Mutations in a nanobody designed against ferrous iron transport protein A

The target is bacterial ferrous iron transport protein A, with the sequence: MLRPLSDLKSGERGIVRELQGGRRLAARLAGLGLTPGALVGVVHNYGRGPLTVAVLHTRVALGLGQAARVLVETTEAER

The starting nanobody, numbered sequentially along its chain rather than by an antibody scheme, is: EVQLVESGGGVVQPGGSLRLSCVASRINIGDNVMAWYRQTPGNQRDWLATINDDGDIVYADSVKGRFTVSRDNAKNTVYLQMNSLRPEDTALYYCRDMNRGYWGQGTLVTVSS

All structures and effects on binding described here are computed predictions, and none has been measured.

(1) With V33->L in CDR1, the nanobody is predicted to bind far more tightly than the starting design. The starting design cannot be placed on the target with confidence, so V33 has no reliable contacts for comparison. The candidate does settle into a pose, in which L33 packs against A68 and R69 on a target helix. Leucine is one carbon longer than valine and branches farther from the backbone, which probably lets it reach the methyl group of the alanine and the nonpolar stem of the arginine. This candidate becomes the reference, the best design so far and the basis for further mutations.

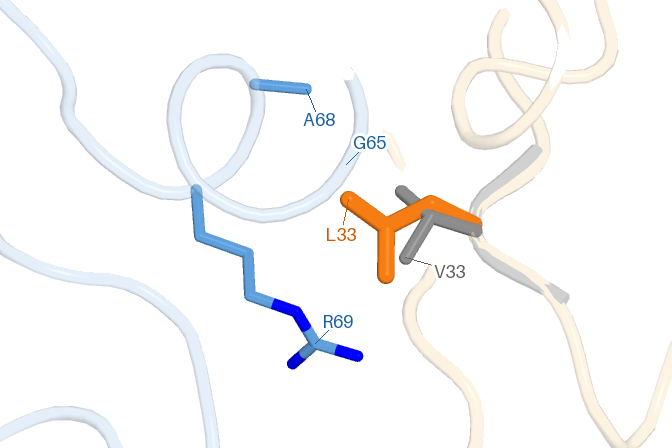
V33->L near target G65, A68 and R69, with the old binder laid onto the new pose, the old side chain in gray, the new one in orange and target residues in blue. Throughout, dashed lines are the polar contacts of just the one model drawn; only those that persist from model to model count as bonds in the text.

(2) N99->D, in CDR3, yields a candidate predicted to bind more tightly than the reference. N99 only brushes target L64 and G65, whereas D99, of nearly the same shape but negatively charged, forms a salt bridge with target R69. The nanobody's D53 loses its own salt bridge to that arginine, so R69 in effect changes partners. The net gain suggests that position 99 is the better place from which to pair with it. The mutation is kept, and the reference now carries L33 and D99.

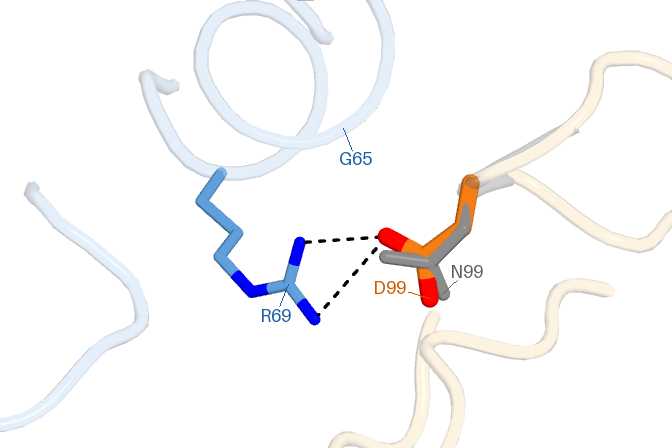
N99->D beside target G65 and R69.

(3) The CDR2 mutation I57->L leaves predicted binding about the same. Isoleucine and leucine both make only glancing contact with target Q20. Moving the branch point of a nonpolar side chain probably matters little when so little of it meets the target. The reference keeps I57.

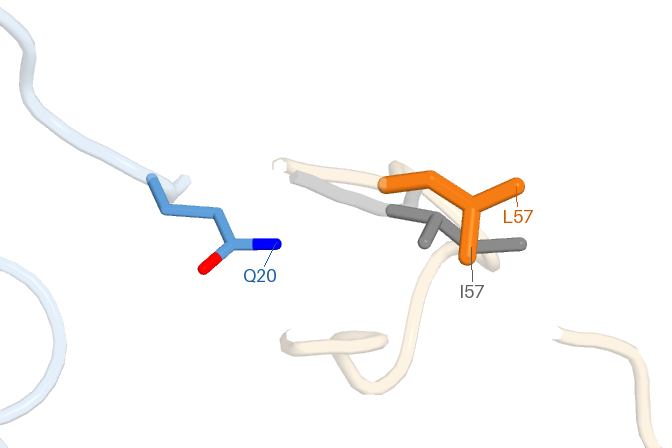
I57->L beside target Q20.

(4) The candidate with V58->A + G101->P is predicted to bind more weakly. In CDR2, V58 packs on target Q20 and L71, while the shorter alanine merely grazes these residues and E18. In CDR3, G101 has slight contact with target L64, and proline packs on both L64 and R48. Elsewhere, the nanobody's W47 gains packing on target R3, but its R96 loses a salt bridge to target D7, and its D61 comes close to the like charge of target E73. Thinner packing at 58, a stiffer backbone at 101 and the poorer charge pairing could each contribute, and the two mutations cannot be judged separately. Neither is kept.

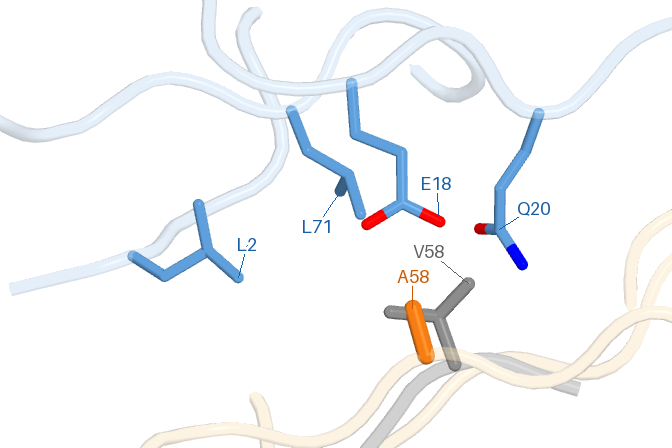
V58->A with target L2, E18, Q20 and L71.

(5) N32->K makes no appreciable difference to predicted binding. Although this CDR1 position adjoins L33, neither asparagine nor lysine holds a steady contact with the target. The added positive charge apparently has no partner to attract or repel, and the reference is unchanged.

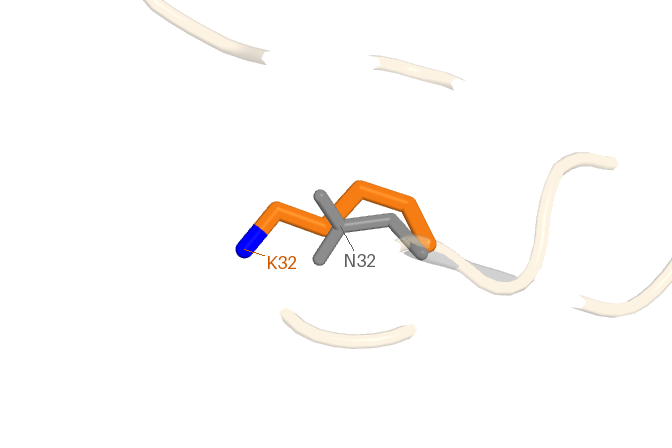
N32->K, with no target residue close enough to be drawn.

(6) Weaker binding is predicted for G101->F. The glycine hardly meets target L64, while the phenylalanine packs on S6, L64 and A68, so the contacts alone do not explain the decline. One possibility is that a large ring is accommodated only at some cost to the shape of CDR3 or to the fit of neighboring residues. G101 stays in the reference.

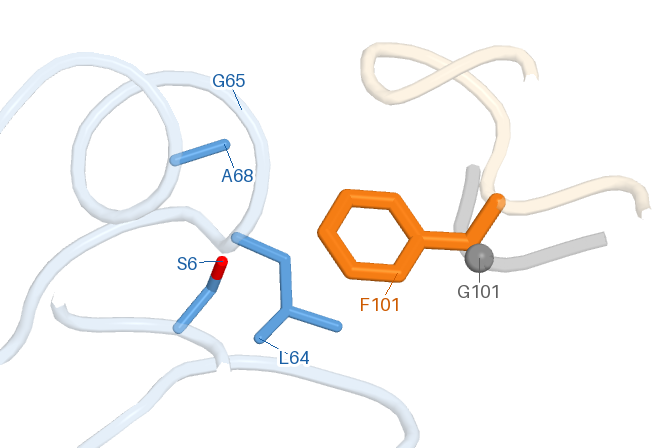
G101->F among target S6, L64, G65 and A68.

(7) After D99->G, the nanobody is predicted to bind more weakly. Removing the side chain removes its salt bridge with target R69 and leaves only faint contact with target L64 and G65. The nanobody's D53 pairs with R69 again, as it does when position 99 is asparagine. That substitute pairing does not appear to make up for the loss, and D99 is retained.

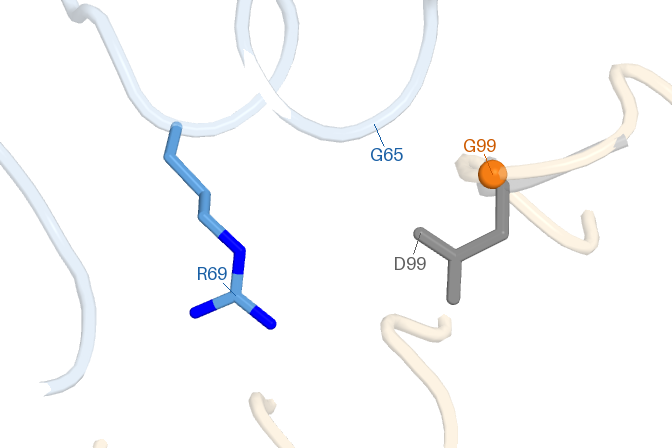
D99->G beside target G65 and R69.

(8) D99->Y is predicted to weaken binding greatly. Tyrosine packs on target G65 but cannot form the aspartate's salt bridge with target R69, which again passes to the nanobody's D53. Glycine gives up the same bridge at a smaller cost, so the missing charge is unlikely to be the whole explanation. The bulky ring may also fit poorly against the target helix at G65. The candidate is set aside.

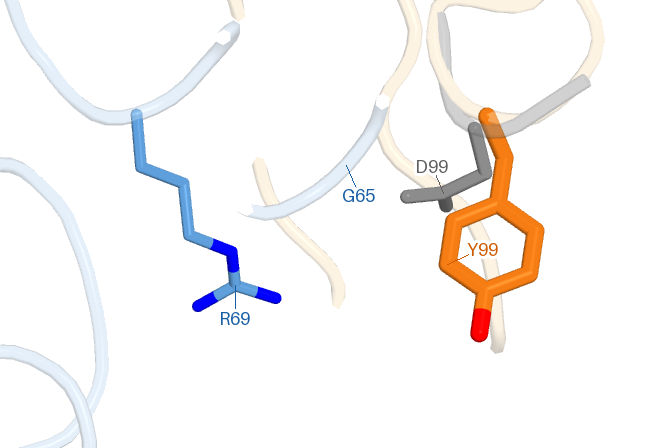
D99->Y beside target G65 and R69.

(9) For G101->S, predicted binding is on a par with the reference. Serine preserves the marginal contact with target L64 and adds an equally light one with target G47. Position 101 therefore does not seem to require glycine, and the contrast with phenylalanine suggests that a small side chain is easier to accommodate. With no clear gain, the reference keeps G101.

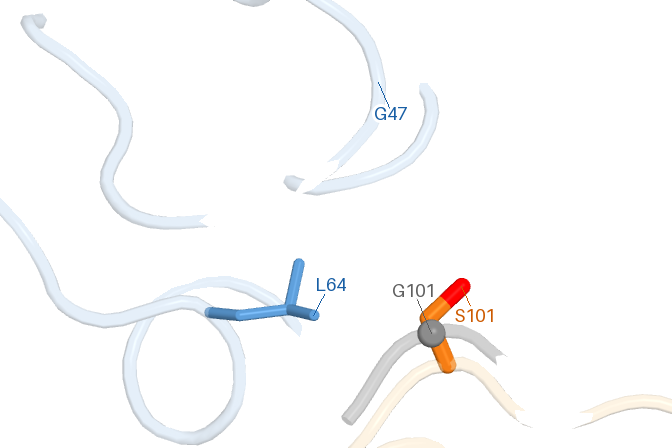
G101->S near target G47 and L64.

(10) The L33->D candidate is predicted to bind far more weakly. The leucine's packing on target A68 and R69 gives way to a salt bridge between D33 and R69. The nanobody's D53 also pairs with that arginine, while D99 loses its bridge to it. A new salt bridge is thus no guarantee of improvement: this one displaces a useful pairing and gives up nonpolar contact with A68. Holding a carboxylate at a site suited to leucine may also carry a cost in lost contact with water. L33 is retained.

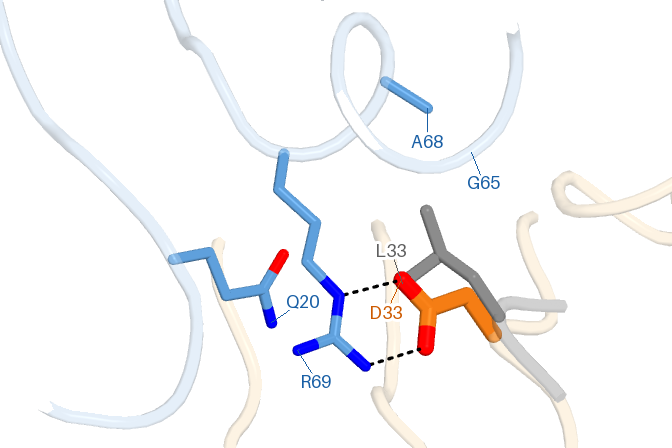
L33->D with target Q20, G65, A68 and R69.

(11) R100->Y, in CDR3, is predicted to bind about as tightly as the reference. The arginine lies in loose contact with target R48 and L64, and the tyrosine only skims L64. Removing a positive charge near R48 might be expected to help, but neither side chain seems engaged enough for its chemistry to matter much. The mutation is not carried forward.

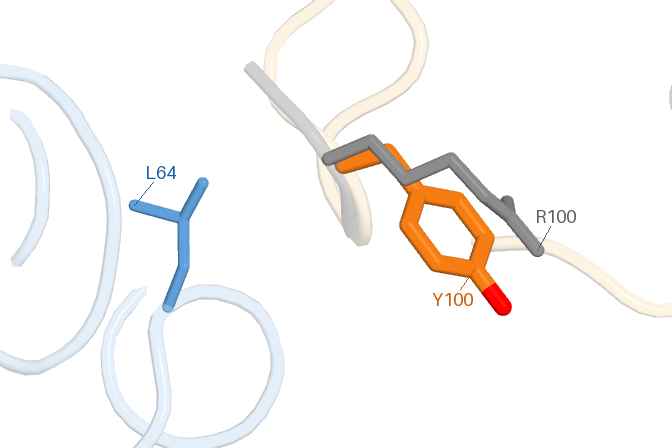
R100->Y near target L64.

(12) Predicted binding is essentially unchanged by Y102->F. The tyrosine, also in CDR3, just reaches target R48, and the phenylalanine, which lacks its hydroxyl group, has no persistent target contact. The light touch on R48 evidently contributes little, and Y102 remains in the reference.

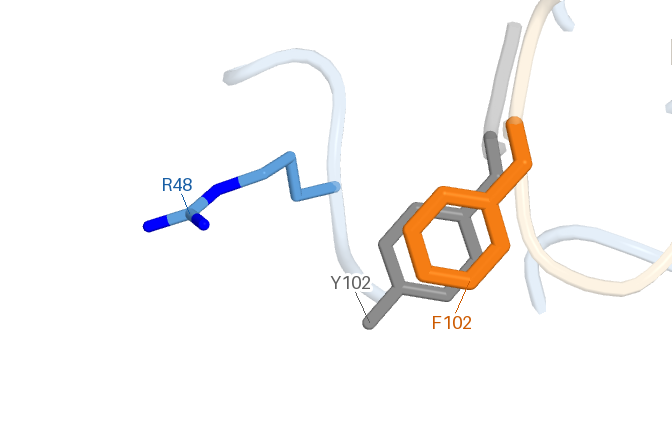
Y102->F near target R48.

(13) Together, I57->V + G101->L are predicted to make the nanobody bind more weakly. V57 grazes target Q20 much as I57 does, while L101 packs on target L64, which the glycine scarcely touches. The contacts give no direct reason for the loss. Position 101 is the more plausible source, since phenylalanine there is unfavorable on its own and position 57 tolerates leucine, but neither of these two mutations is tested alone. Both are dropped.

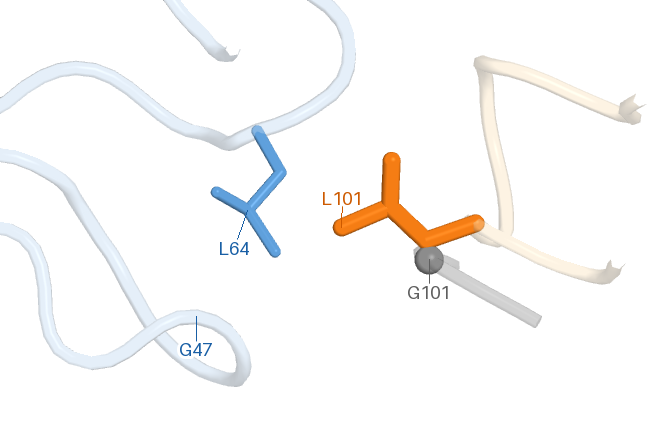
G101->L near target G47 and L64.

(14) Far weaker binding is predicted for N52->W + G101->V. In the reference, N52 in CDR2 packs on target Q20, and G101 lightly touches target L64. The candidate has no reliable placement on the target, so no contacts can be assigned to either new residue. Tryptophan may be too large for the space beside Q20, and the branched valine may hinder CDR3, but their shares of the loss are unknown. The reference stands.

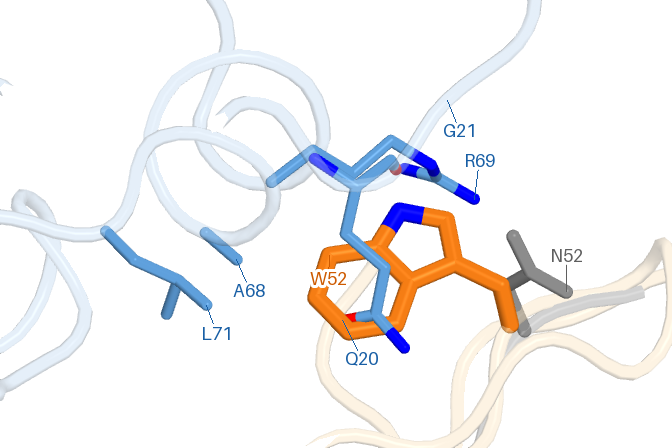
N52->W with target Q20, G21, A68, R69 and L71, the variant laid onto the earlier design's pose.

(15) With V58->K + Y102->Q, the candidate is predicted to bind more tightly. K58 keeps the valine's packing on target Q20 and L71 and adds a salt bridge to E18 on a target strand. Lysine suits such a site because its hydrocarbon stem can pack while its charged tip reaches an acid. Q102 replaces the tyrosine's slight contact with a hydrogen bond to R48 in a target loop, and its flexible amide is a natural acceptor for arginine. Either new interaction, or both, could account for the gain. Both mutations join L33 and D99 in the new reference.

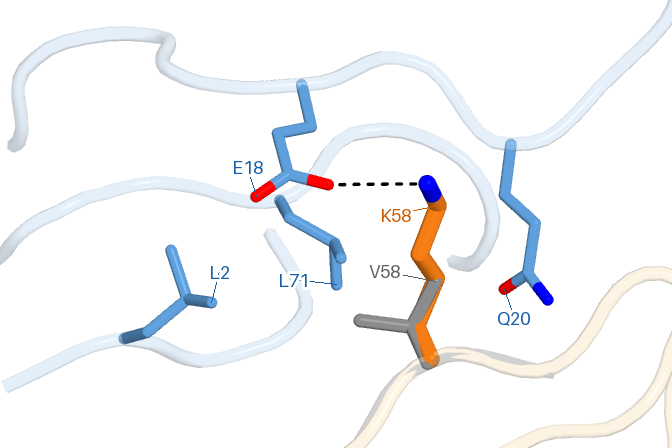
V58->K with target L2, E18, Q20 and L71.

(16) R96->K, at the base of CDR3, has little effect on predicted binding. The arginine forms a salt bridge with target D7, whereas the lysine only just contacts that residue. The contacts do not explain why losing the bridge costs so little, although the retained positive charge may still attract D7 from farther away. The reference keeps R96.

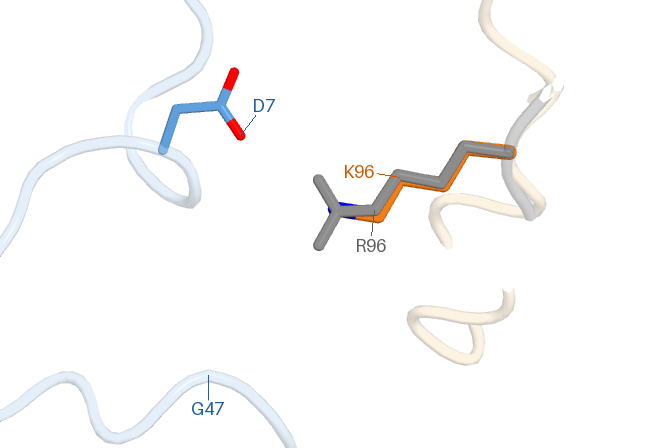
R96->K with target D7 and G47.

(17) The reversion L33->V is predicted to bind far more weakly than the reference. Valine still packs on target R69 but loses the leucine's contact with target A68. Even with D99, K58 and Q102 in place, the design depends heavily on this one side chain. Valine and aspartate both lack the packing on A68 and both fare much worse, which supports the inference that nonpolar reach to that residue matters. L33 stays.

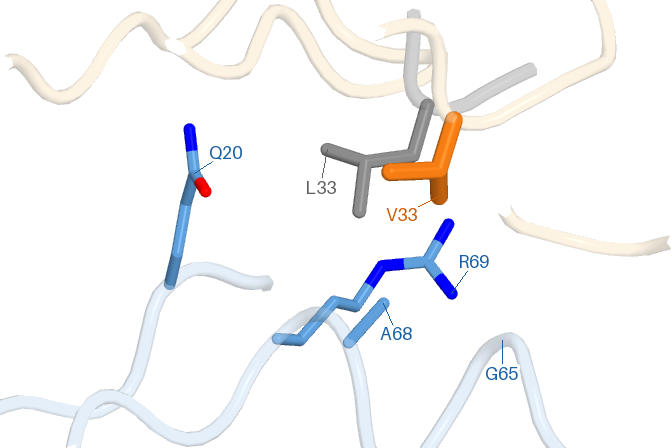
L33->V with target Q20, G65, A68 and R69.

(18) I57->L + D99->P gives a candidate predicted to bind more weakly. L57 has the same slight contact with target Q20 as I57. Proline packs on target G65 but forfeits the salt bridge with target R69, which instead gains a hydrogen bond from the nanobody's N52. Because I57->L alone is neutral on an earlier reference, and every other uncharged residue tried at 99 trails aspartate, the proline is the likely cause. Neither mutation is adopted.

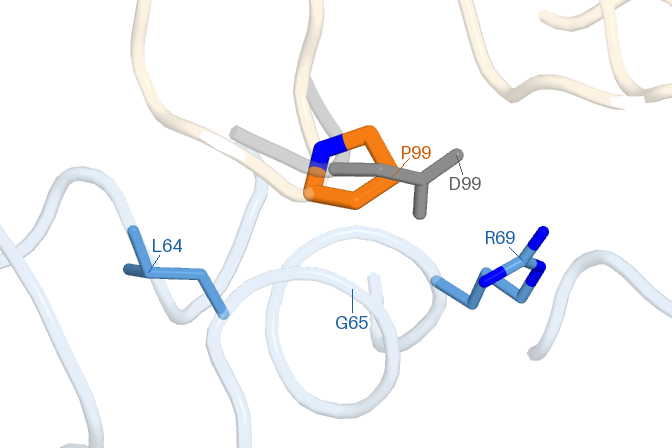
D99->P with target L64, G65 and R69.

The best design overall is candidate 15, which carries V33->L + V58->K + N99->D + Y102->Q. It has a confidently modelled interface and is predicted to bind far more tightly than the starting design. Its sequence is: EVQLVESGGGVVQPGGSLRLSCVASRINIGDNLMAWYRQTPGNQRDWLATINDDGDIKYADSVKGRFTVSRDNAKNTVYLQMNSLRPEDTALYYCRDMDRGQWGQGTLVTVSS

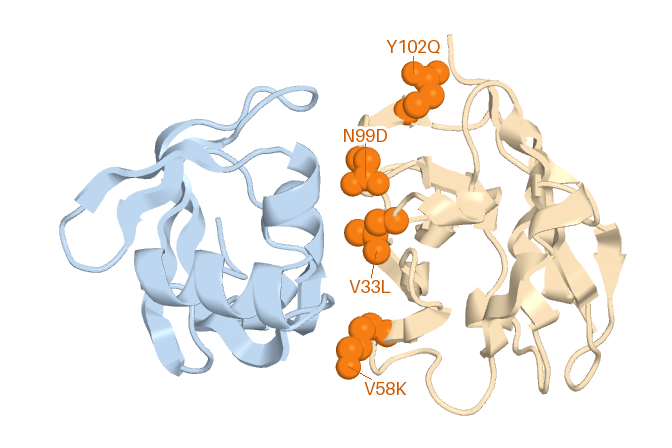
The whole final complex, with the target in pale blue, the nanobody in pale orange and the side chains that differ from the start as orange spheres.

The predictions favor a binder that meets the target's A68 and R69 with both nonpolar packing and a well-placed negative charge. Leucine at nanobody position 33 supplies the packing, and aspartate at 99 supplies the charge. Around this center, the best design has lysine at 58, lying on target Q20 and L71 and pairing with E18, and a hydrogen-bonding glutamine at 102 for target R48, although these two are supported only as a pair. At 96, arginine pairs with target D7, and lysine serves about as well.

Several unchanged nanobody residues complete the modelled interface, though none is tested individually. In the framework, Y37 packs on and hydrogen bonds to target D7, and W47 covers target L2, P4 and L71. M98 in CDR3 packs on target P4 and A68. In CDR2, T50 and D56 hydrogen bond to target Q20, and N52 packs against it.

The predictions disfavor a shorter or charged residue at nanobody position 33, an uncharged and especially a bulky one at 99, and anything larger than serine among the residues tried at 101, where only phenylalanine is tested alone. Alanine at 58 and tryptophan at 52 appear only in unfavorable pairs and warrant caution. Positions 32, 57 and 100 have little contact with the target and offer no predicted gain from the substitutions tried.